An arginine on one of the target's helices formed a salt bridge with an aspartate of the starting antibody, at a site that spanned both helices and strands. The target was an antibiotic biosynthesis monooxygenase from Pseudomonadota, and the binder was an Fv with heavy and light chains.

Target sequence: MLVEQSLLMVKPGMEEAFETAMQDDGLPLLRGLVGVQAVRFGRGVEHPDKFILLIEWASMDDHVAFTTTPQFAEFRRLLAPYTAGGSMEHFRMQ

Starting design: VH: EVQLVESGGGLVQPGGSLRLSCAASGFKISYYNMNWVRQAPGKGLEWVGQIELKAAGGTTHYAESVKGRFTISRDDSKNSLYLQMNSLKTEDTAVYYCARDDHRFDAMDYWGQGTTVTVSS VL: DIVMTQTPLSLSVTPGQPASISCKSSQSLDDDDEPAYLNWVLQKPGQSPQRLIYEDSSGLSGVPDRFSGSGSGTDFTLKISRVEAEDVGVYYCMQSLLPRTFGQGTKLEIK

In silico complex, binder last:
Amino acid sequence: MLVEQSLLMVKPGMEEAFETAMQDDGLPLLRGLVGVQAVRFGRGVEHPDKFILLIEWASMDDHVAFTTTPQFAEFRRLLAPYTAGGSMEHFRMQ
Amino acid sequence: EVQLVESGGGLVQPGGSLRLSCAASGFKISYYNMNWVRQAPGKGLEWVGQIELKAAGGTTHYAESVKGRFTISRDDSKNSLYLQMNSLKTEDTAVYYCARDDHRFDAMDYWGQGTTVTVSS
Amino acid sequence: DIVMTQTPLSLSVTPGQPASISCKSSQSLDDDDEPAYLNWVLQKPGQSPQRLIYEDSSGLSGVPDRFSGSGSGTDFTLKISRVEAEDVGVYYCMQSLLPRTFGQGTKLEIK
Repeated sequence: MLVEQSLLMVKPGMEEAFETAMQDDGLPLLRGLVGVQAVRFGRGVEHPDKFILLIEWASMDDHVAFTTTPQFAEFRRLLAPYTAGGSMEHFRMQ
Repeated sequence: EVQLVESGGGLVQPGGSLRLSCAASGFKISYYNMNWVRQAPGKGLEWVGQIELKAAGGTTHYAESVKGRFTISRDDSKNSLYLQMNSLKTEDTAVYYCARDDHRFDAMDYWGQGTTVTVSS
Repeated sequence: DIVMTQTPLSLSVTPGQPASISCKSSQSLDDDDEPAYLNWVLQKPGQSPQRLIYEDSSGLSGVPDRFSGSGSGTDFTLKISRVEAEDVGVYYCMQSLLPRTFGQGTKLEIK
């Protein structure tokens, strides 16, 4: 099982608006993608400006295919007004 | 371990040609956009160009200073990136690095050790 | 081409003291249609460049907590809250739109 872990740093004062945009638009977009089996989204407790996105992909090829689609461009545009930085990496879960 | 290893640098006369290679290990190059960056002696970093992953169209982009003279290519089956340099000028003298883009922030997250190109009479 | 201007070009700091590096772009990086990212790259003496941070991503893996980035639009800053000897090197900012461009570099030295 392949899991993408994305950490998202949100611009000061935009945290609630970002959370709403993700719930209303971002998460439904991700959950509809080919090869996405589960999506979890959370807000930091110690750092409320930090968010986590966990995406279960059927394969690395499915993740890479997504990065070449109009939906990926749409997702990047959705994030851009809110986010200041972050990280992304993949794990094979045992 | 992610590694990028450049090779093919050397001494060449102005007007000459040289082909650089970048061998990747620890990841599949087919998943990534790849860059060439150079650094002239005692100078800062200069982006040379990029090749997109083939699934995105494999499009190449170049700095104006090298456009028409340099060609970037990739061979995903050999996990390798190439830079063909033609019509070399003395100002092309530099250490040449290959670098991998990350998937989210267009950051060059891994760099090779570089290979030195010297263009001199 | 977007021109990236760094100040200062050279910085000499007593160990344990803060340092700040400014990077200004010739146009805004906050375009809704084609967003750009600002990245910081460090080249330690005798080494290849390495990614330091992108925008305000302090505290992410592989980067000491004393490094922080901030800014938006055309004005960006890298801060080191407490400079250590291992921080010597040349710091570059880079913008991610094509063609990609770097600042001139800021050389950090210990005095």

All structures and binding effects here were computed, not measured in an experiment. Numbering runs sequentially along each chain.

That salt bridge joined target Arg76 to heavy Asp106 in CDR-H3. In the same loop, heavy His103 met target His63 and Met88, heavy Arg104 reached Glu4 and Ser6, and heavy Phe105 lay along a strand. From CDR-H1, heavy Tyr31 engaged target Met60, Asp61 and Val64.

The first trial was light Y37D, and there was reason to expect weaker binding than with the starting design. This CDR-L1 tyrosine had only grazed target Arg76. Although an aspartate might seem a natural partner for arginine, the variant could not be placed reliably on the target.

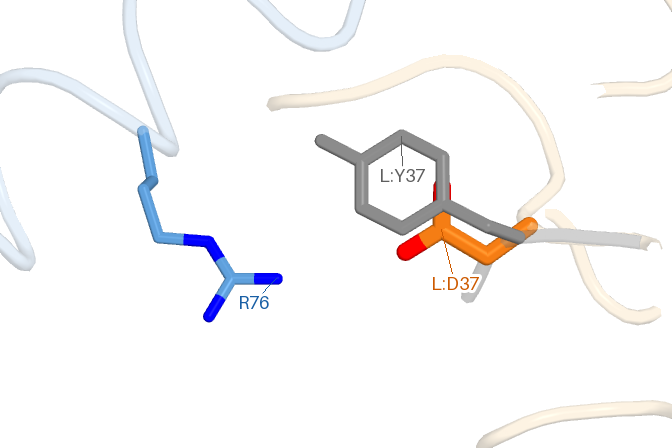
Light Y37D overlaid on the earlier pose near Arg76, with the old side chain gray, the new one orange and target residues blue. Each close-up shows one of several predicted models, with close polar atoms joined by dashes; the text follows the consensus of the predictions, so the two can differ.

Predicted binding after heavy F105H was weaker. The phenylalanine had rested on target Gly85, Gly86 and Ser87, and histidine left the pose uncertain. Glycines expose a flat stretch of backbone, which may suit a broad hydrophobic ring better than a smaller, polar one.

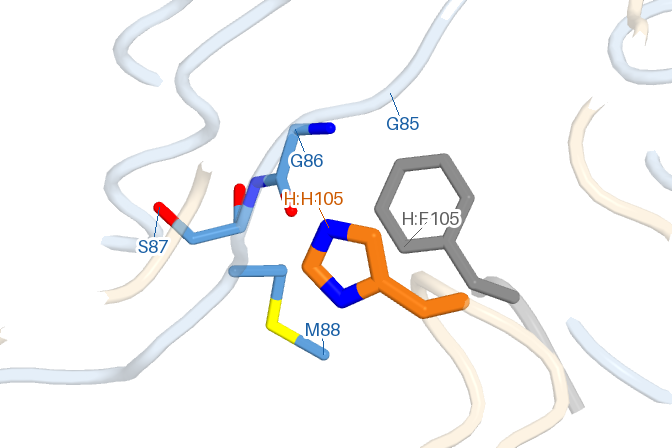
Heavy F105H overlaid on the earlier pose, beside target Gly85, Gly86, Ser87 and Met88.

Our calculations indicated that light P35Y with light E55V disfavored complex formation. Light Pro35 in CDR-L1 had brushed target Ala80, while light Glu55 in CDR-L2 had no consistent partner. No dependable pose emerged, and neither mutation could be blamed individually.

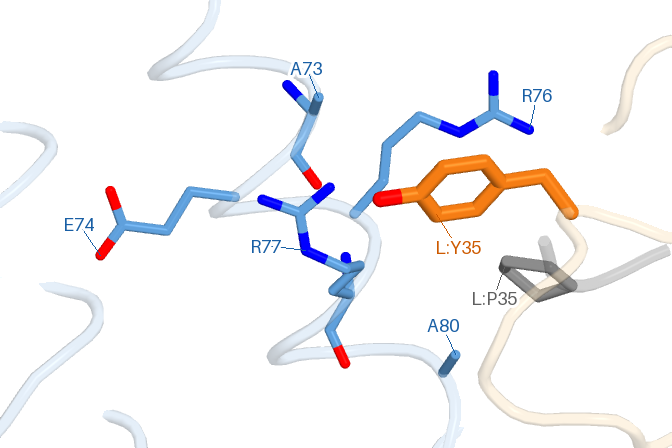
Light P35Y overlaid on the earlier pose, near target Arg76, Arg77 and Ala80.

Applied together to the starting design, light D32P and light L38V were predicted to benefit binding. Light Asp32 had skimmed target Arg77, and the proline skimmed Ala80 as well. The valine just reached target Ala84, where leucine had made no lasting contact. Nearby, light Tyr37 gained packing and a hydrogen bond with target Thr83. The pair may have reshaped CDR-L1, though their separate contributions were unknown. Both were carried forward.

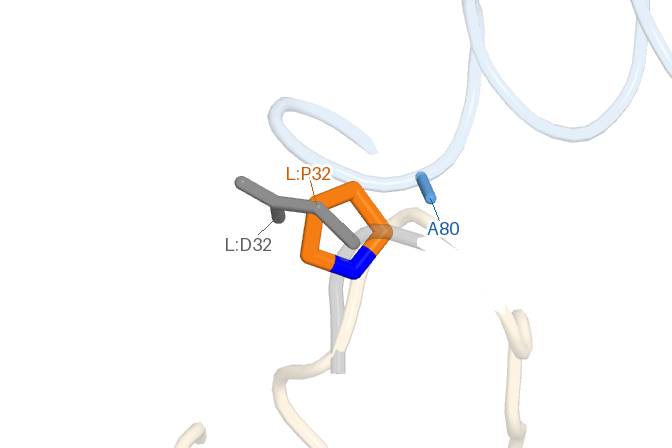
Light D32P beside target Ala80.

For light P32L, there was reason to expect binding neither stronger nor weaker than in the best design so far. Leucine kept the faint contact with target Arg77 but not Ala80, and light Tyr37 let go of target Thr83. Those contacts apparently mattered little. Proline stayed.

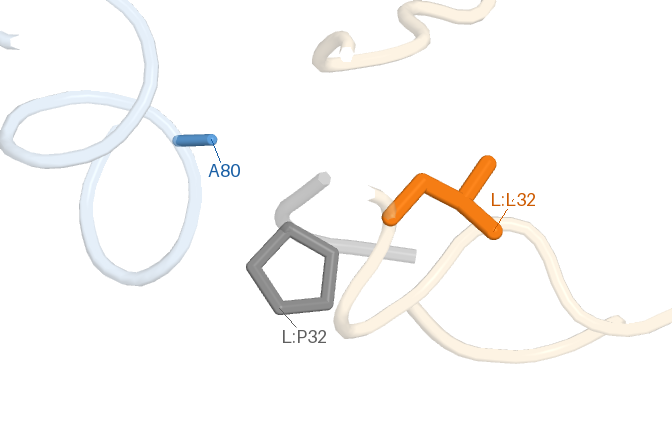
Light P32L beside target Ala80.

Modelled binding after heavy Y31I was far weaker. Tyrosine had covered target Met60, Asp61 and Val64 while hydrogen bonding to Asp61. Isoleucine offers neither a ring nor a hydroxyl, a plausible reason why the variant had no trustworthy pose.

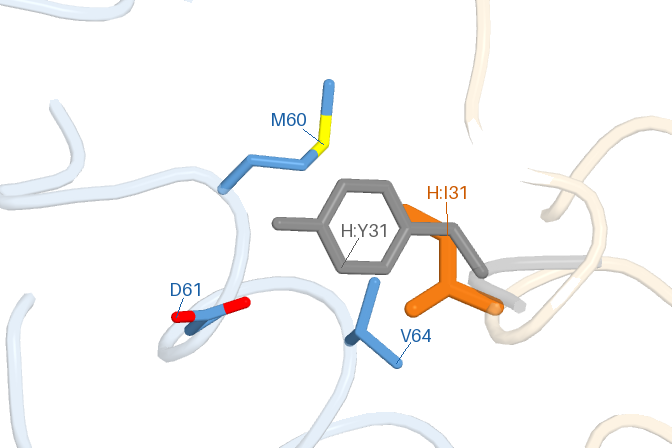
Heavy Y31I overlaid on the earlier pose, with target Met60, Asp61 and Val64.

Next door, our calculations indicated that heavy Y32R strongly disfavored the complex. This tyrosine had made only glancing contact with target Met60, and the arginine variant could not be positioned with confidence. So slight a contact did not explain so large a loss.

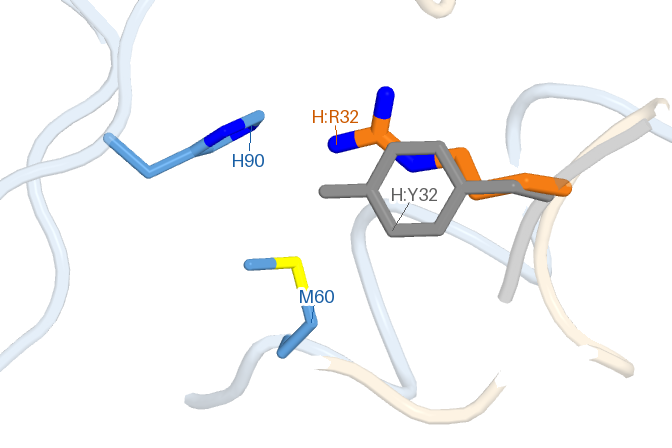
Heavy Y32R overlaid on the earlier pose, near target Met60 and His90.

In CDR-H2, heavy L53S was predicted to help binding. Leucine had grazed target Val64, whereas serine had no steady contact. The other changes were in the light chain: its Tyr37 moved from target Thr83 to Arg76 and Ala80, its Pro35 stopped packing against Ala80, and its Gly71 backbone gained a hydrogen bond to target Lys11. The benefit was therefore probably indirect. This became the best design so far.

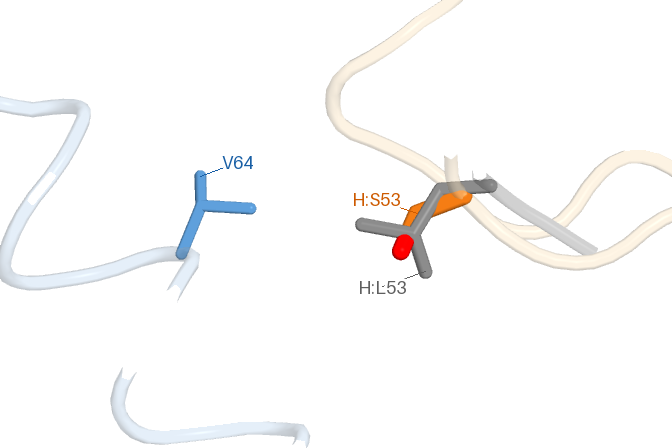
Heavy L53S near target Val64.

There was reason to expect that light E55L strengthened binding. Glutamate had hovered at the edge of target Lys50 without forming a salt bridge, while leucine settled against target Met9. A hydrophobic contact with methionine seemed worth more than a loose pairing of charges. The earlier valine here had come with a second mutation, so it offered no clean comparison. Leucine was kept.

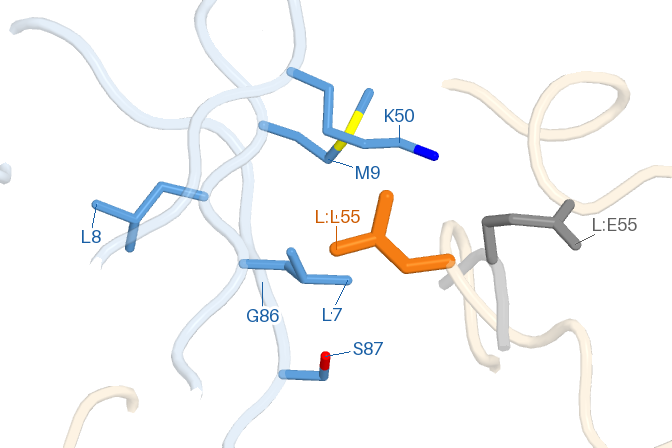
Light E55L among target Leu7, Leu8, Met9 and Lys50.

Computed binding after light Y37F was stronger. Both rings lay against target Arg76 and Ala80, but phenylalanine gave up tyrosine's hydrogen bond to the Arg76 backbone. The ring appeared to be the useful part, and the hydroxyl may not have repaid the cost of leaving water. The mutation joined the best design so far.

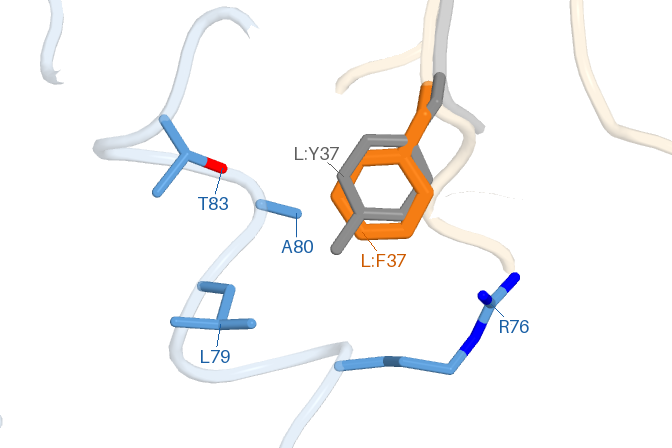
Light Y37F with target Arg76, Leu79, Ala80 and Thr83.

Our calculations indicated that heavy Y31D with light P35V greatly disfavored complex formation. The aspartate still touched target Val64, but lost Met60 and put a negative charge beside Asp61, tyrosine's former hydrogen bond partner. The valine added target Arg76 to proline's contact with Arg77. The pose shifted, separating heavy Phe105 from target Thr83 and light Leu55 from target Met9. Charge repulsion was a plausible contributor, though this trial did not isolate it.

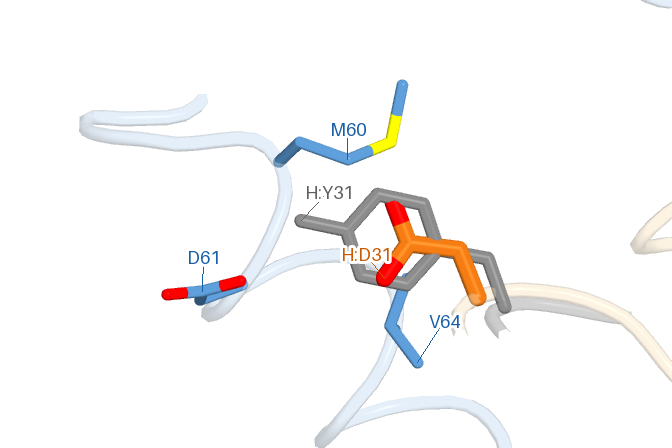
Heavy Y31D facing target Met60, Asp61 and Val64.

Applied to the best design so far, heavy F105V was predicted to be highly detrimental to binding. By now the ring nestled among target Leu8, Leu79, Thr83 and Gly85, and valine gave no reliable pose. Together with the histidine result, this suggested that the spot needed both size and hydrophobicity.

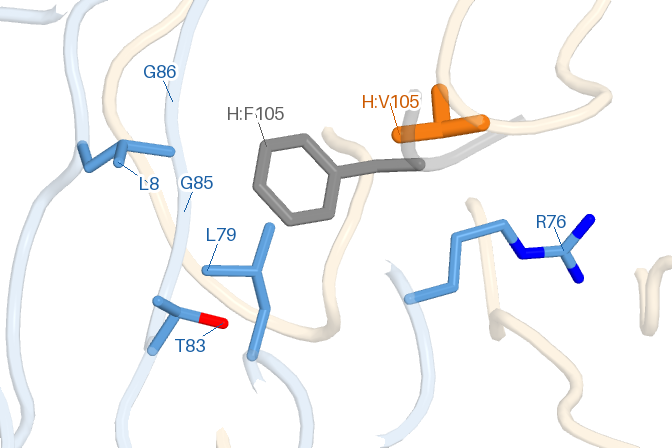
Heavy F105V overlaid on the earlier pose, among target Leu8, Leu79, Thr83 and Gly85.

With heavy Y31N, there was reason to expect much weaker binding. Asparagine could in principle donate a hydrogen bond to target Asp61, but it lacks tyrosine's reach and its broad surface for Met60 and Val64. The variant's placement was uncertain, and polarity alone seemed insufficient.

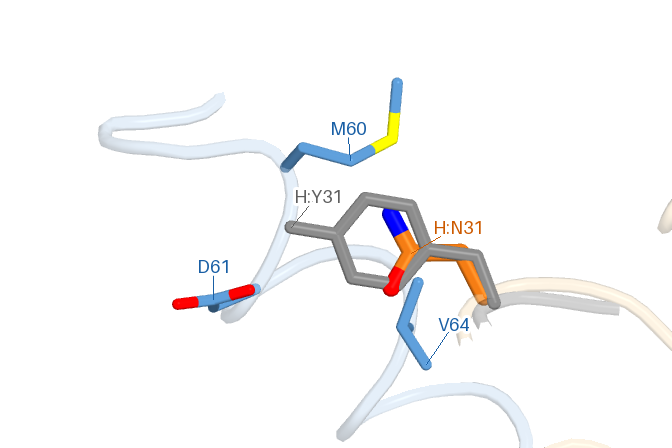
Heavy Y31N overlaid on the earlier pose, with target Met60, Asp61 and Val64.

Predicted binding after heavy R104S was far weaker. Arginine had formed a salt bridge with target Glu4, hydrogen bonded to Ser6 and leaned on Leu79 and Met88. Serine retained only the backbone hydrogen bond to target Arg76, and neighboring heavy Phe105 lost its contact with Leu79. Serine was presumably too short to take over either the polar or the packing role.

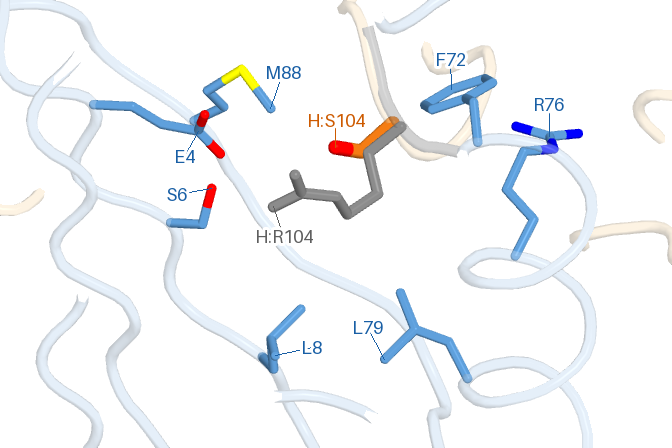
Heavy R104S with target Glu4, Ser6, Arg76, Leu79 and Met88.

Our calculations indicated that heavy A55S with light F37L strongly disfavored binding. In CDR-H2, serine added target Ala65 to alanine's marginal contacts with Val64 and Thr68. Light Leu37 merely brushed target Arg76, where the ring had pressed against Arg76 and Ala80. Heavy Arg104 and Phe105 both lost target Leu79, and the arginine also lost its backbone bond to Arg76. New contacts with target Phe75, Ser87 and Ala80 evidently did not compensate. Losing the ring may have mattered, but the two mutations were not separated.

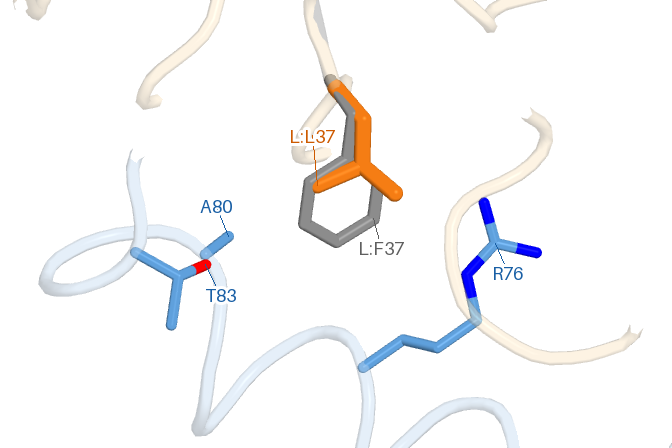
Light F37L near target Arg76, Ala80 and Thr83.

Back in CDR-H3, heavy R104H was predicted to be very harmful to binding. Histidine preserved the contact with target Met88 and the backbone bond to Arg76, but replaced the Glu4 salt bridge with a hydrogen bond and lost Ser6 and Leu79. On either side, heavy His103 lost its hydrogen bond to target His63, and heavy Phe105 left Thr83 and Gly85. As with serine, the likely shortfall was length and positive charge.

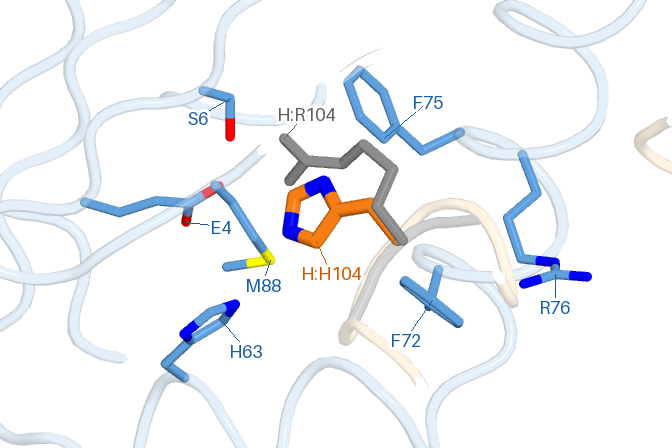
Heavy R104H with target Glu4, Ser6, His63, Arg76 and Met88.

The best design overall carried heavy L53S together with light D32P, Y37F, L38V and E55L. It was predicted to bind far better than the start, with a confidently modelled interface.

Final design: VH: EVQLVESGGGLVQPGGSLRLSCAASGFKISYYNMNWVRQAPGKGLEWVGQIESKAAGGTTHYAESVKGRFTISRDDSKNSLYLQMNSLKTEDTAVYYCARDDHRFDAMDYWGQGTTVTVSS VL: DIVMTQTPLSLSVTPGQPASISCKSSQSLDDPDEPAFVNWVLQKPGQSPQRLIYLDSSGLSGVPDRFSGSGSGTDFTLKISRVEAEDVGVYYCMQSLLPRTFGQGTKLEIK

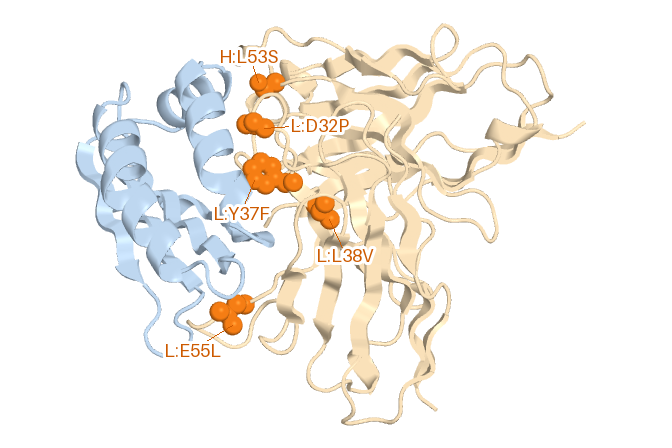
The final complex, with the target pale blue, the binder pale orange and side chains that differ from the start as orange spheres.

The predictions favored an interface built around CDR-H3. Heavy position 104 called for a long, positive arginine reaching target Glu4 and Ser6, and heavy 105 for a large hydrophobic ring against target Leu8, Leu79, Thr83 and Gly85. Heavy His103 and Asp106 paired with target His63 and Arg76, though neither was varied. At heavy 31, tyrosine was preferred, combining packing with a hydrogen bond to target Asp61.

On the light chain, the calculations favored hydrophobic contacts: phenylalanine at 37 against target Arg76 and Ala80, and leucine at 55 against target Met9. Light Pro32 and Val38 helped as a pair, with leucine about as good at 32, and heavy Ser53 seemed to help indirectly. The predictions argued against shrinking the side chains at heavy 31, 104 or 105, putting arginine in place of heavy Tyr32, or trading the ring at light 37 for aspartate, and probably also against placing a negative charge beside target Asp61.